Scientist: The target is a bacterial nucleoid-associated protein of the YbaB/EbfC family: MTSLSQAKDLFRMQREAKKVRKLLKKIHVEAEAEGVKVVVNGEQEVVSIEIAEEVPRESIAPRLIDALNRALKKAQVVAAEQMQGVLGDMGLPTEEGMRGLGK

The starting nanobody, numbered sequentially, is: QVQLVESGGGLVQAGGSLKVSCAASGRTSGNLPTAWFRQAPGKEREFVSGISSSGSTYYADSVKGRFTISRDNTKNTVSLQMDSLKPEDTAVYYCAASTGDSWWASEPQVYKYWGQGTQVTVSS

Structure prediction before any mutation:
Amino acid sequence: MTSLSQAKDLFRMQREAKKVRKLLKKIHVEAEAEGVKVVVNGEQEVVSIEIAEEVPRESIAPRLIDALNRALKKAQVVAAEQMQGVLGDMGLPTEEGMRGLGK
Amino acid sequence: QVQLVESGGGLVQAGGSLKVSCAASGRTSGNLPTAWFRQAPGKEREFVSGISSSGSTYYADSVKGRFTISRDNTKNTVSLQMDSLKPEDTAVYYCAASTGDSWWASEPQVYKYWGQGTQVTVSS
Repeated sequence: MTSLSQAKDLFRMQREAKKVRKLLKKIHVEAEAEGVKVVVNGEQEVVSIEIAEEVPRESIAPRLIDALNRALKKAQVVAAEQMQGVLGDMGLPTEEGMRGLGK
Repeated sequence: QVQLVESGGGLVQAGGSLKVSCAASGRTSGNLPTAWFRQAPGKEREFVSGISSSGSTYYADSVKGRFTISRDNTKNTVSLQMDSLKPEDTAVYYCAASTGDSWWASEPQVYKYWGQGTQVTVSS
């Protein structure tokens, strides 16, 4: 394998990675902890936080931490599941078949 | 399989209102993340509104304040109430759904199920 061939493959992979990241930003995942609701995207960016008026002040931080961590973790799973067909169409390997997600 | 059927399209004057509905049938394990997309002639399909499996609602900027998405779990129906309609809203409206919970997307490629579309025409 030549170094020129390796360089062409790397440029192609970078271009496809940028396309995947753009698609992931359009996927949104939500989680809620007793009146505290968060939305993150498939790039694991926090998109919004909503806190109901009845949530006690001392409860905001712990509920926010819980909701954010669950949303961020789920964003990885949802992105992998919903992008599996898209990645296959781009000729990229998918890890969903290796995870055994037969549910 | 899930089948989606849109209804409620038609002709309406600018400033008027119209409600389109999307009925889901088949095997489902709960509320599906559902979205409305629209496509005008010669343009790409664009996101209009979505509702997550938990009932959270989302809107494109161009329709915020004019359109309201809602879900009726007893009828397995997602509806889009369209008020203050403009000629620019003229399009075929498609409902789309996928699987999973607590997510939604503004990207049509991630939705597994699609209806056949319903025409909405807004005359001036």

Colleague: Every structure and binding outcome here is a prediction, not a measurement.

Scientist: In the nanobody's CDR2, Ser54 hydrogen-bonds to target Glu30, while Tyr58 grazes target Glu30, Lys37 and Val39. In CDR3, Ala105 rests on target Ile27. Should Ser54→Asp, Tyr58→Leu and Ala105→Val go into affinity maturation together?

Colleague: No; they seem to undermine predicted binding, and no reliable bound pose emerges. Asp54 might repel target Glu30, but this round cannot separate the three edits.

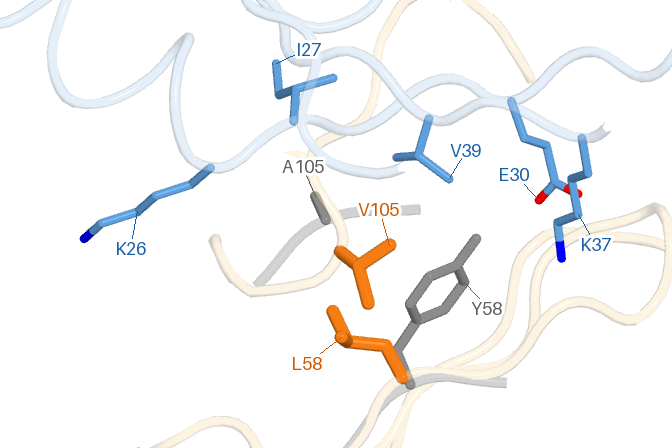
Ala105→Val and Tyr58→Leu are overlaid on the parent pose, with old side chains gray, new ones orange, and target Lys26, Ile27, Glu30, Lys37 and Val39 blue. The close-ups each come from a single predicted structure, whose polar contacts are dashed; only those that persist from model to model count as bonds in the text.

Scientist: Ser102 in CDR3 lies against target Glu30, and their backbones share a hydrogen bond. Does Ser102→Gly weaken or strengthen binding?

Colleague: Neither; predicted binding is steady, and the parent sequence keeps serine. Glycine loses the packing but retains the backbone bond, suggesting that the serine side chain adds little.

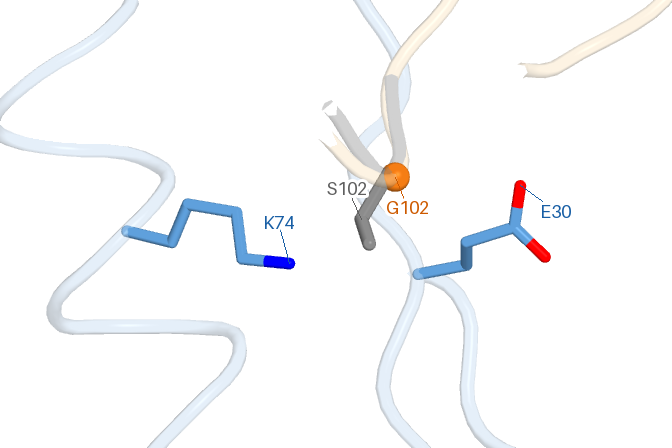
Ser102→Gly is shown with target Glu30 and Lys74.

Scientist: Back at the contact with target Ile27, would you label Ala105→Asp a gain, a loss or neutral?

Colleague: A predicted loss. The nanobody has no dependable placement, so the new contacts are unknown. A carboxylate may be costly to bury beside a hydrophobic isoleucine.

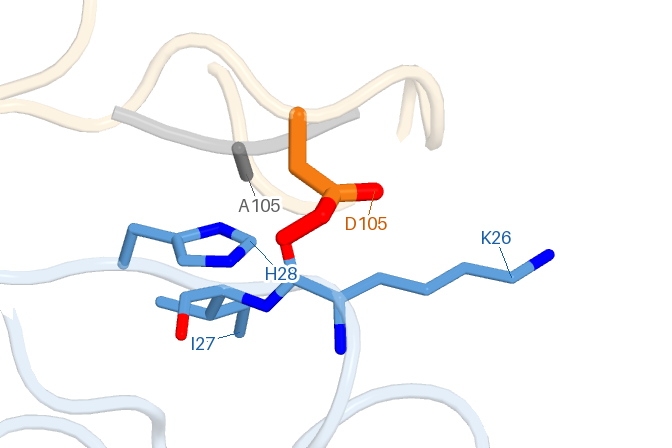
Ala105→Asp is shown with target Lys26, Ile27 and His28.

Scientist: Gln109 in CDR3 only brushes Leu23 and Val86 on the target's helices. How does Gln109→Arg look for binding?

Colleague: Promising: modelled binding improves, and the edit enters the parent sequence. Arg109 now packs against both residues. Since they are hydrophobic, the benefit may come from the long hydrocarbon stem that carries arginine's charge.

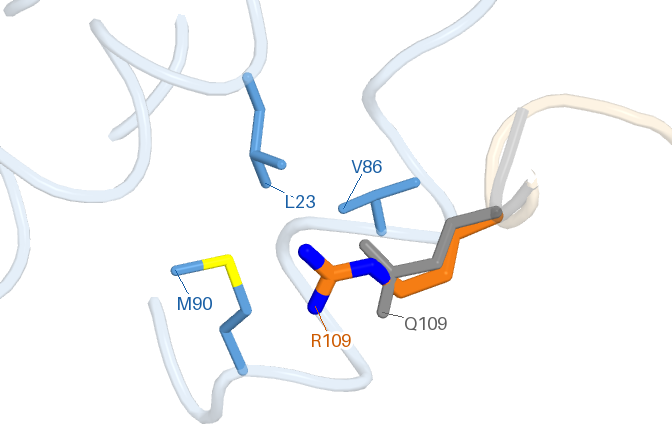
Gln109→Arg is shown with target Leu23, Val86 and Met90.

Scientist: Trp103 in CDR3 sits against target Val29, Val78 and Gln82, spanning a strand and a helix. Might Trp103→Phe bind more poorly?

Colleague: Yes, much poorer binding is expected, so tryptophan stays. Phenylalanine touches the same residues, and nanobody Thr99 even gains a backbone hydrogen bond to target Gln82. The contacts don't explain the drop, though the smaller ring may fill this space less well.

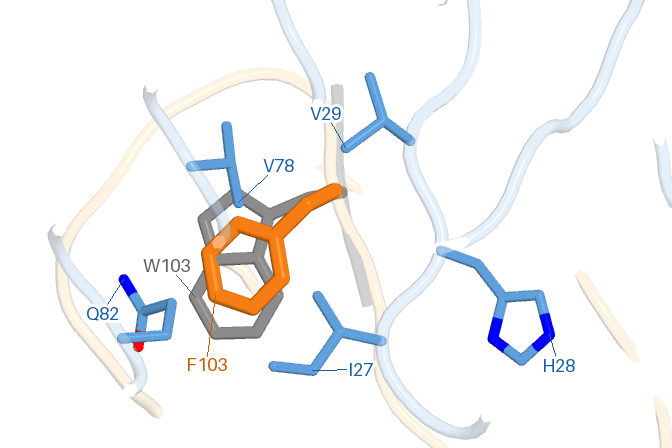
Trp103→Phe is shown with target Ile27, His28, Val29, Val78 and Gln82.

Scientist: Is Ala105→Val on its own, where alanine meets target Ile27, deleterious to binding?

Colleague: Yes, it is predicted to be strongly deleterious, leaving no convincing pose. Valine would normally suit an isoleucine neighbour, so the likely problem is a lack of room for its branched side chain.

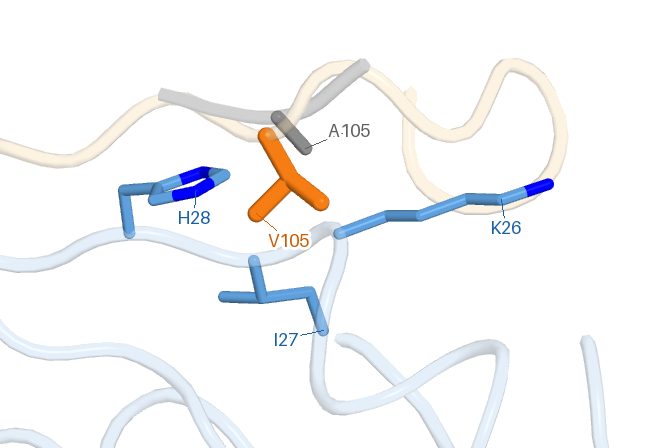
Ala105→Val is overlaid on the parent pose beside target Lys26, Ile27 and His28.

Scientist: In CDR2, Ser56 hydrogen-bonds to target Glu30 and Lys37, and Tyr58 now bonds to target Glu30 and leans on Val39. Ala105 still meets target Ile27. Should Ser56→Arg, Tyr58→Asn and Ala105→Pro go forward?

Colleague: No; they seem to undermine predicted binding badly, and the pose becomes uncertain. Arginine could repel target Lys37, asparagine lacks the aromatic ring, and proline could distort CDR3. Any of these might be responsible.

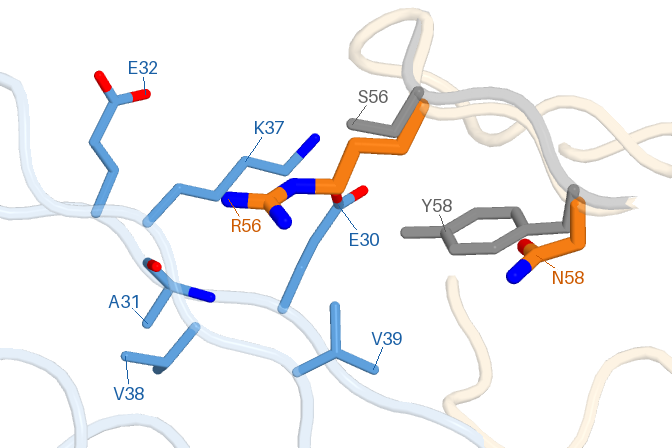
Ser56→Arg and Tyr58→Asn are overlaid on the parent pose near target Glu30, Lys37 and Val39.

Scientist: Trp104 in CDR3 packs against target His28 and pairs with its backbone. Does Trp104→Tyr weaken or strengthen binding?

Colleague: It weakens predicted binding. Tyrosine keeps both interactions, so the cause isn't obvious. Perhaps tryptophan's broader ring system covers the histidine better.

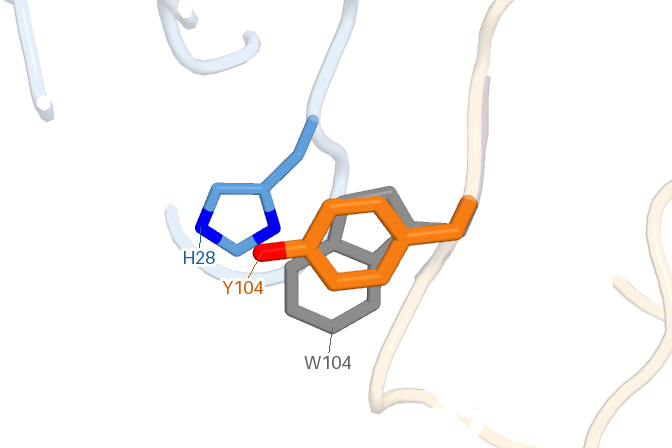
Trp104→Tyr is shown with target His28.

Scientist: Nanobody Ser54 and Tyr58 both bond to target Glu30, Tyr58 also touches target Val39, and Arg109 lies on target Leu23 and Val86. Label the combination of Ser54→Asp, Tyr58→Arg and Arg109→Gly as gain, loss or neutral.

Colleague: A large predicted loss, without a trustworthy pose. Plausibly, an acid near target Glu30 and a base near target Lys37 both meet repulsion, while glycine gives up the helical contacts. Their individual shares are unknown.

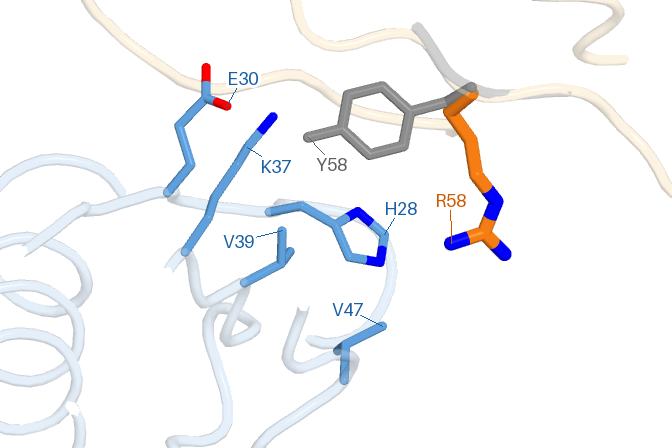
Tyr58→Arg is overlaid on the parent pose near target His28, Glu30, Lys37 and Val39.

Scientist: Given that Arg109 touches the target's hydrophobic Leu23 and Val86, how does Arg109→Met look?

Colleague: Poor; computed binding deteriorates, and arginine stays. Methionine keeps target Val86 and reaches Met90, but lets go of Leu23. Hydrophobicity alone seems insufficient: contact with Leu23, or arginine's charged tip, may matter too.

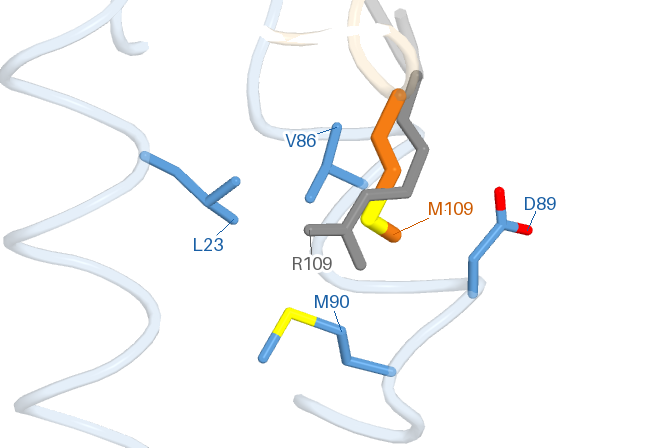
Arg109→Met is shown with target Leu23, Val86, Asp89 and Met90.

Scientist: Ser52 in CDR2 hydrogen-bonds to target Glu30. In CDR3, Ala105 touches target Ile27, and Val110 touches target Ile27 and Gln82. Might a variant with Ser52→Ala, Ala105→Ser and Val110→Phe bind more poorly?

Colleague: No; it is expected to bind better, and all three join the parent sequence. Phe110 spreads across target Leu23, Ile27, Gln82, Met83 and Val86. Ser105 hydrogen-bonds to the backbone of target Lys26, while nanobody Ser106 loses its backbone bond there, and Ala52 only skims target Glu30. A larger ring on this mostly hydrophobic patch is an attractive explanation, and serine may be small enough to fit at 105, but no edit is tested alone.

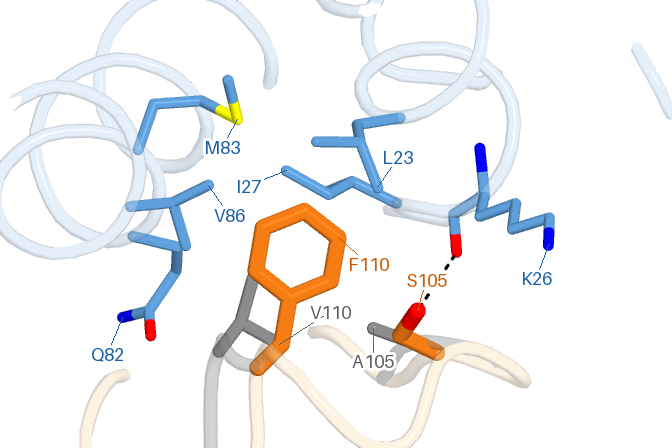
Val110→Phe and Ala105→Ser are shown with target Leu23, Lys26, Ile27, Gln82, Met83 and Val86.

Scientist: Nanobody Ala52 and Thr99 make only glancing contact with target Glu30 and Gln82, respectively, while Ser102 has its packing and backbone bond with Glu30. Is combining Ala52→Ser, Thr99→Gly and Ser102→Pro deleterious?

Colleague: Yes, severely so in the prediction. Ser52 regains its hydrogen bond and Pro102 keeps both Glu30 contacts, but Gly99 has no stable partner and nanobody Arg109 slips off target Val86. Glycine loosens a backbone and proline restricts it, so either might disturb the shape of CDR3.

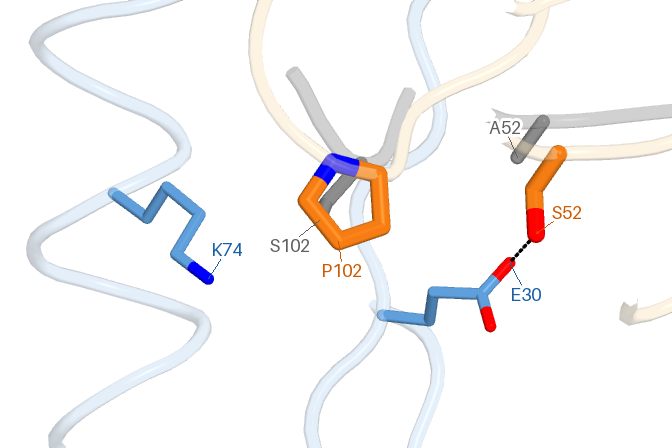
Ser102→Pro and Ala52→Ser are shown with target Glu30 and Lys74.

Scientist: At that same contact with target Glu30, should Ser102→Arg go into affinity maturation?

Colleague: Yes; it seems to boost predicted binding, and the parent sequence takes it. Arg102 keeps the same backbone bond and packing, so the contacts don't account for the gain. General attraction to the acidic Glu30 is possible, although no salt bridge appears.

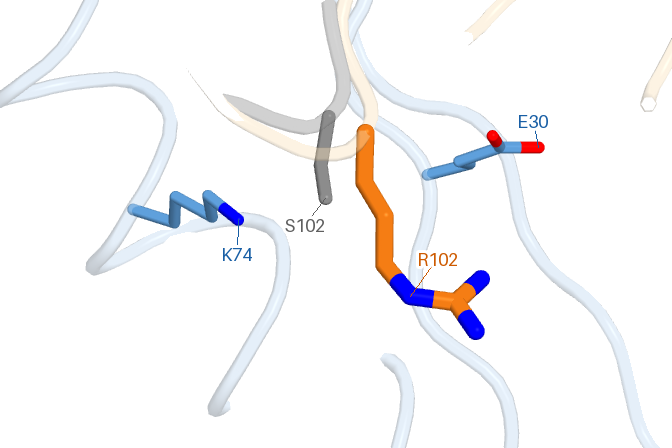
Ser102→Arg is shown with target Glu30 and Lys74.

Scientist: Nanobody Trp104 still covers target His28 and bonds to its backbone. Does Trp104→Asn weaken or strengthen binding?

Colleague: It greatly weakens modelled binding. The backbone bond survives, but the packing disappears. Together with the milder loss for tyrosine, this suggests that His28 is best matched by a large aromatic surface.

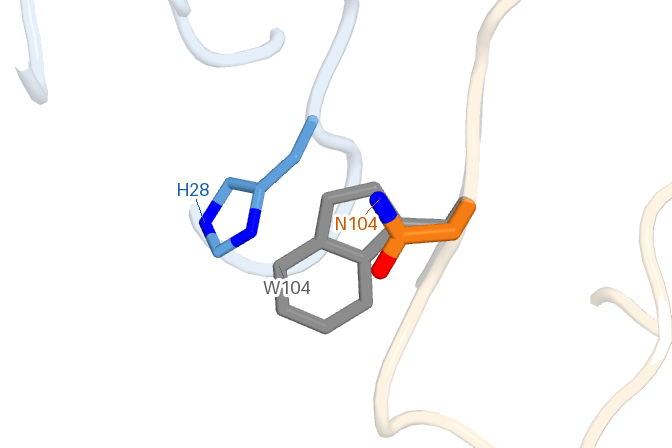
Trp104→Asn is shown with target His28.

Scientist: Ser106 in CDR3 now scarcely reaches target Lys26. Is Ser106→Asp a gain, a loss or neutral?

Colleague: Neutral, as predicted binding hardly moves, so serine stays. Asp106 forms a salt bridge with Lys26, but nanobody Glu107 loses its own. The lysine apparently just trades partners.

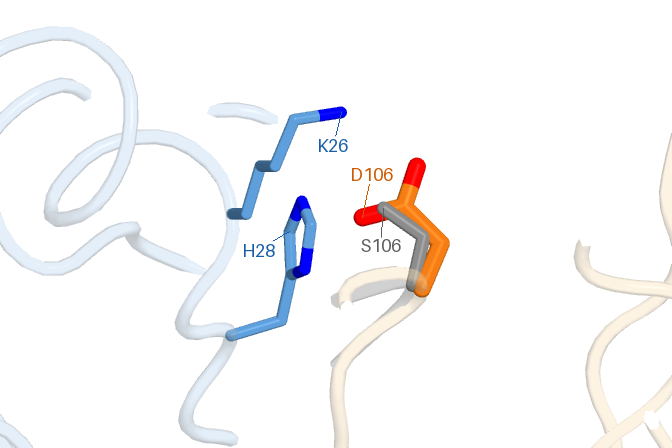
Ser106→Asp is shown with target Lys26 and His28.

Scientist: Thr57 in CDR2 has no lasting target contact, Arg102 pairs with target Glu30, and Trp103 sits on target Val29, Val78 and Gln82. How do Thr57→Ala, Arg102→Leu and Trp103→Phe look together?

Colleague: Promising: predicted binding improves, and all three are carried forward. Ala57 still has no steady partner, but CDR3 rearranges. Leu102 packs against target Ile27 and Val78, while Phe103 bonds to the backbone of target His28 and touches Val29, Glu30 and Val39. Nanobody Trp104 gains another hydrogen bond to His28, Tyr58 loses its bond to Glu30, and Asp101 swaps its salt bridge with target Lys74 for packing.

Trp103→Phe alone is a large predicted loss in an earlier parent sequence. Here leucine may fill the space tryptophan vacates, letting phenylalanine settle on the target's strands, although this round isolates neither edit.

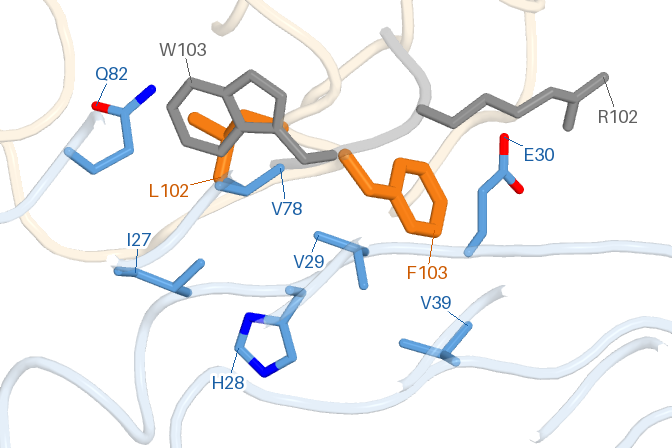
Trp103→Phe and Arg102→Leu are shown with target Ile27, His28, Val29, Glu30, Val39, Val78 and Gln82.

Scientist: Nanobody Ser56 hydrogen-bonds to both Glu30 and Lys37 of the target. Might Ser56→Glu bind more poorly?

Colleague: Yes, far poorer binding is expected, so serine stays. Glu56 forms a salt bridge with Lys37 but lands near target Glu50. Nanobody Phe110 gains contact with target Lys26, yet Ser54 and Ser98 lose their hydrogen bonds to target Glu30 and Gln82, and Leu102 leaves target Val78. Repulsion among the acids probably outweighs the new bridge.

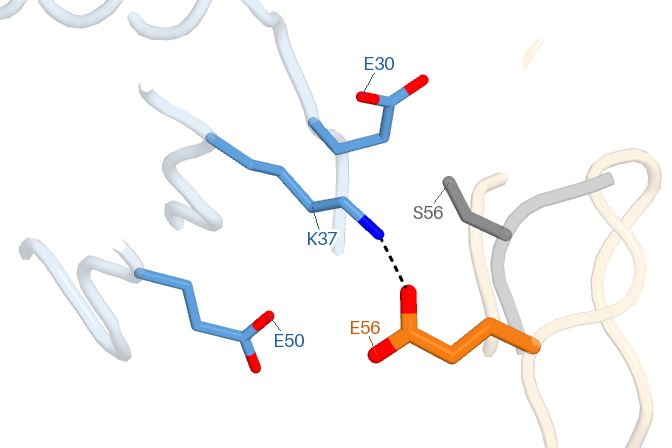
Ser56→Glu is shown with target Glu30, Lys37 and Glu50.

Scientist: Which design comes out best overall?

Colleague: The one carrying Ser52→Ala, Thr57→Ala, Ser102→Leu, Trp103→Phe, Ala105→Ser, Gln109→Arg and Val110→Phe. Its interface is confidently modelled, and it is predicted to bind far better than the start: QVQLVESGGGLVQAGGSLKVSCAASGRTSGNLPTAWFRQAPGKEREFVSGIASSGSAYYADSVKGRFTISRDNTKNTVSLQMDSLKPEDTAVYYCAASTGDLFWSSEPRFYKYWGQGTQVTVSS

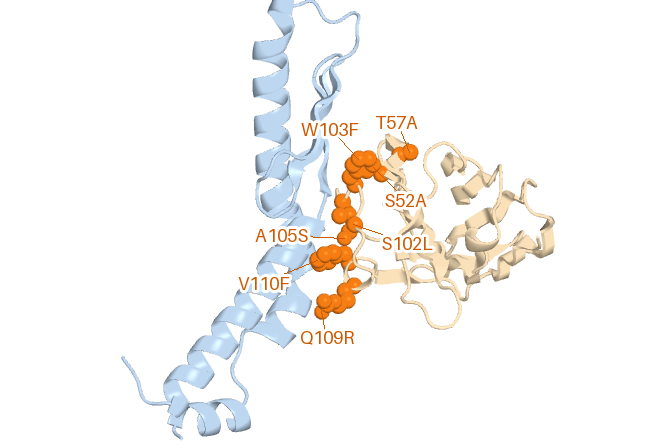
The whole complex shows the target in pale blue and the nanobody in pale orange, with side chains that differ from the start as orange spheres.

Scientist: What does this target want from a binder?

Colleague: The predictions favor a CDR3 that pairs its backbone with the target strand at His28 and covers the hydrophobic surface alongside. That means nanobody Leu102 and Phe103 in combination, tryptophan at 104, a small residue at 105, and Arg109 and Phe110 against the helical patch around target Leu23. Polar contacts complete the site: nanobody Ser54 and Ser56 bond to target Glu30, Ser56 also to Lys37, Ser98 and Thr99 to target Gln82, and Glu107 to target Lys26.

They disfavor valine or aspartate at nanobody position 105, smaller side chains at 104, methionine at 109, and shrinking Trp103 on its own. They also argue against adding an acid just to reach a lysine, which may only displace an existing salt bridge or, as at 56, bring like charges together.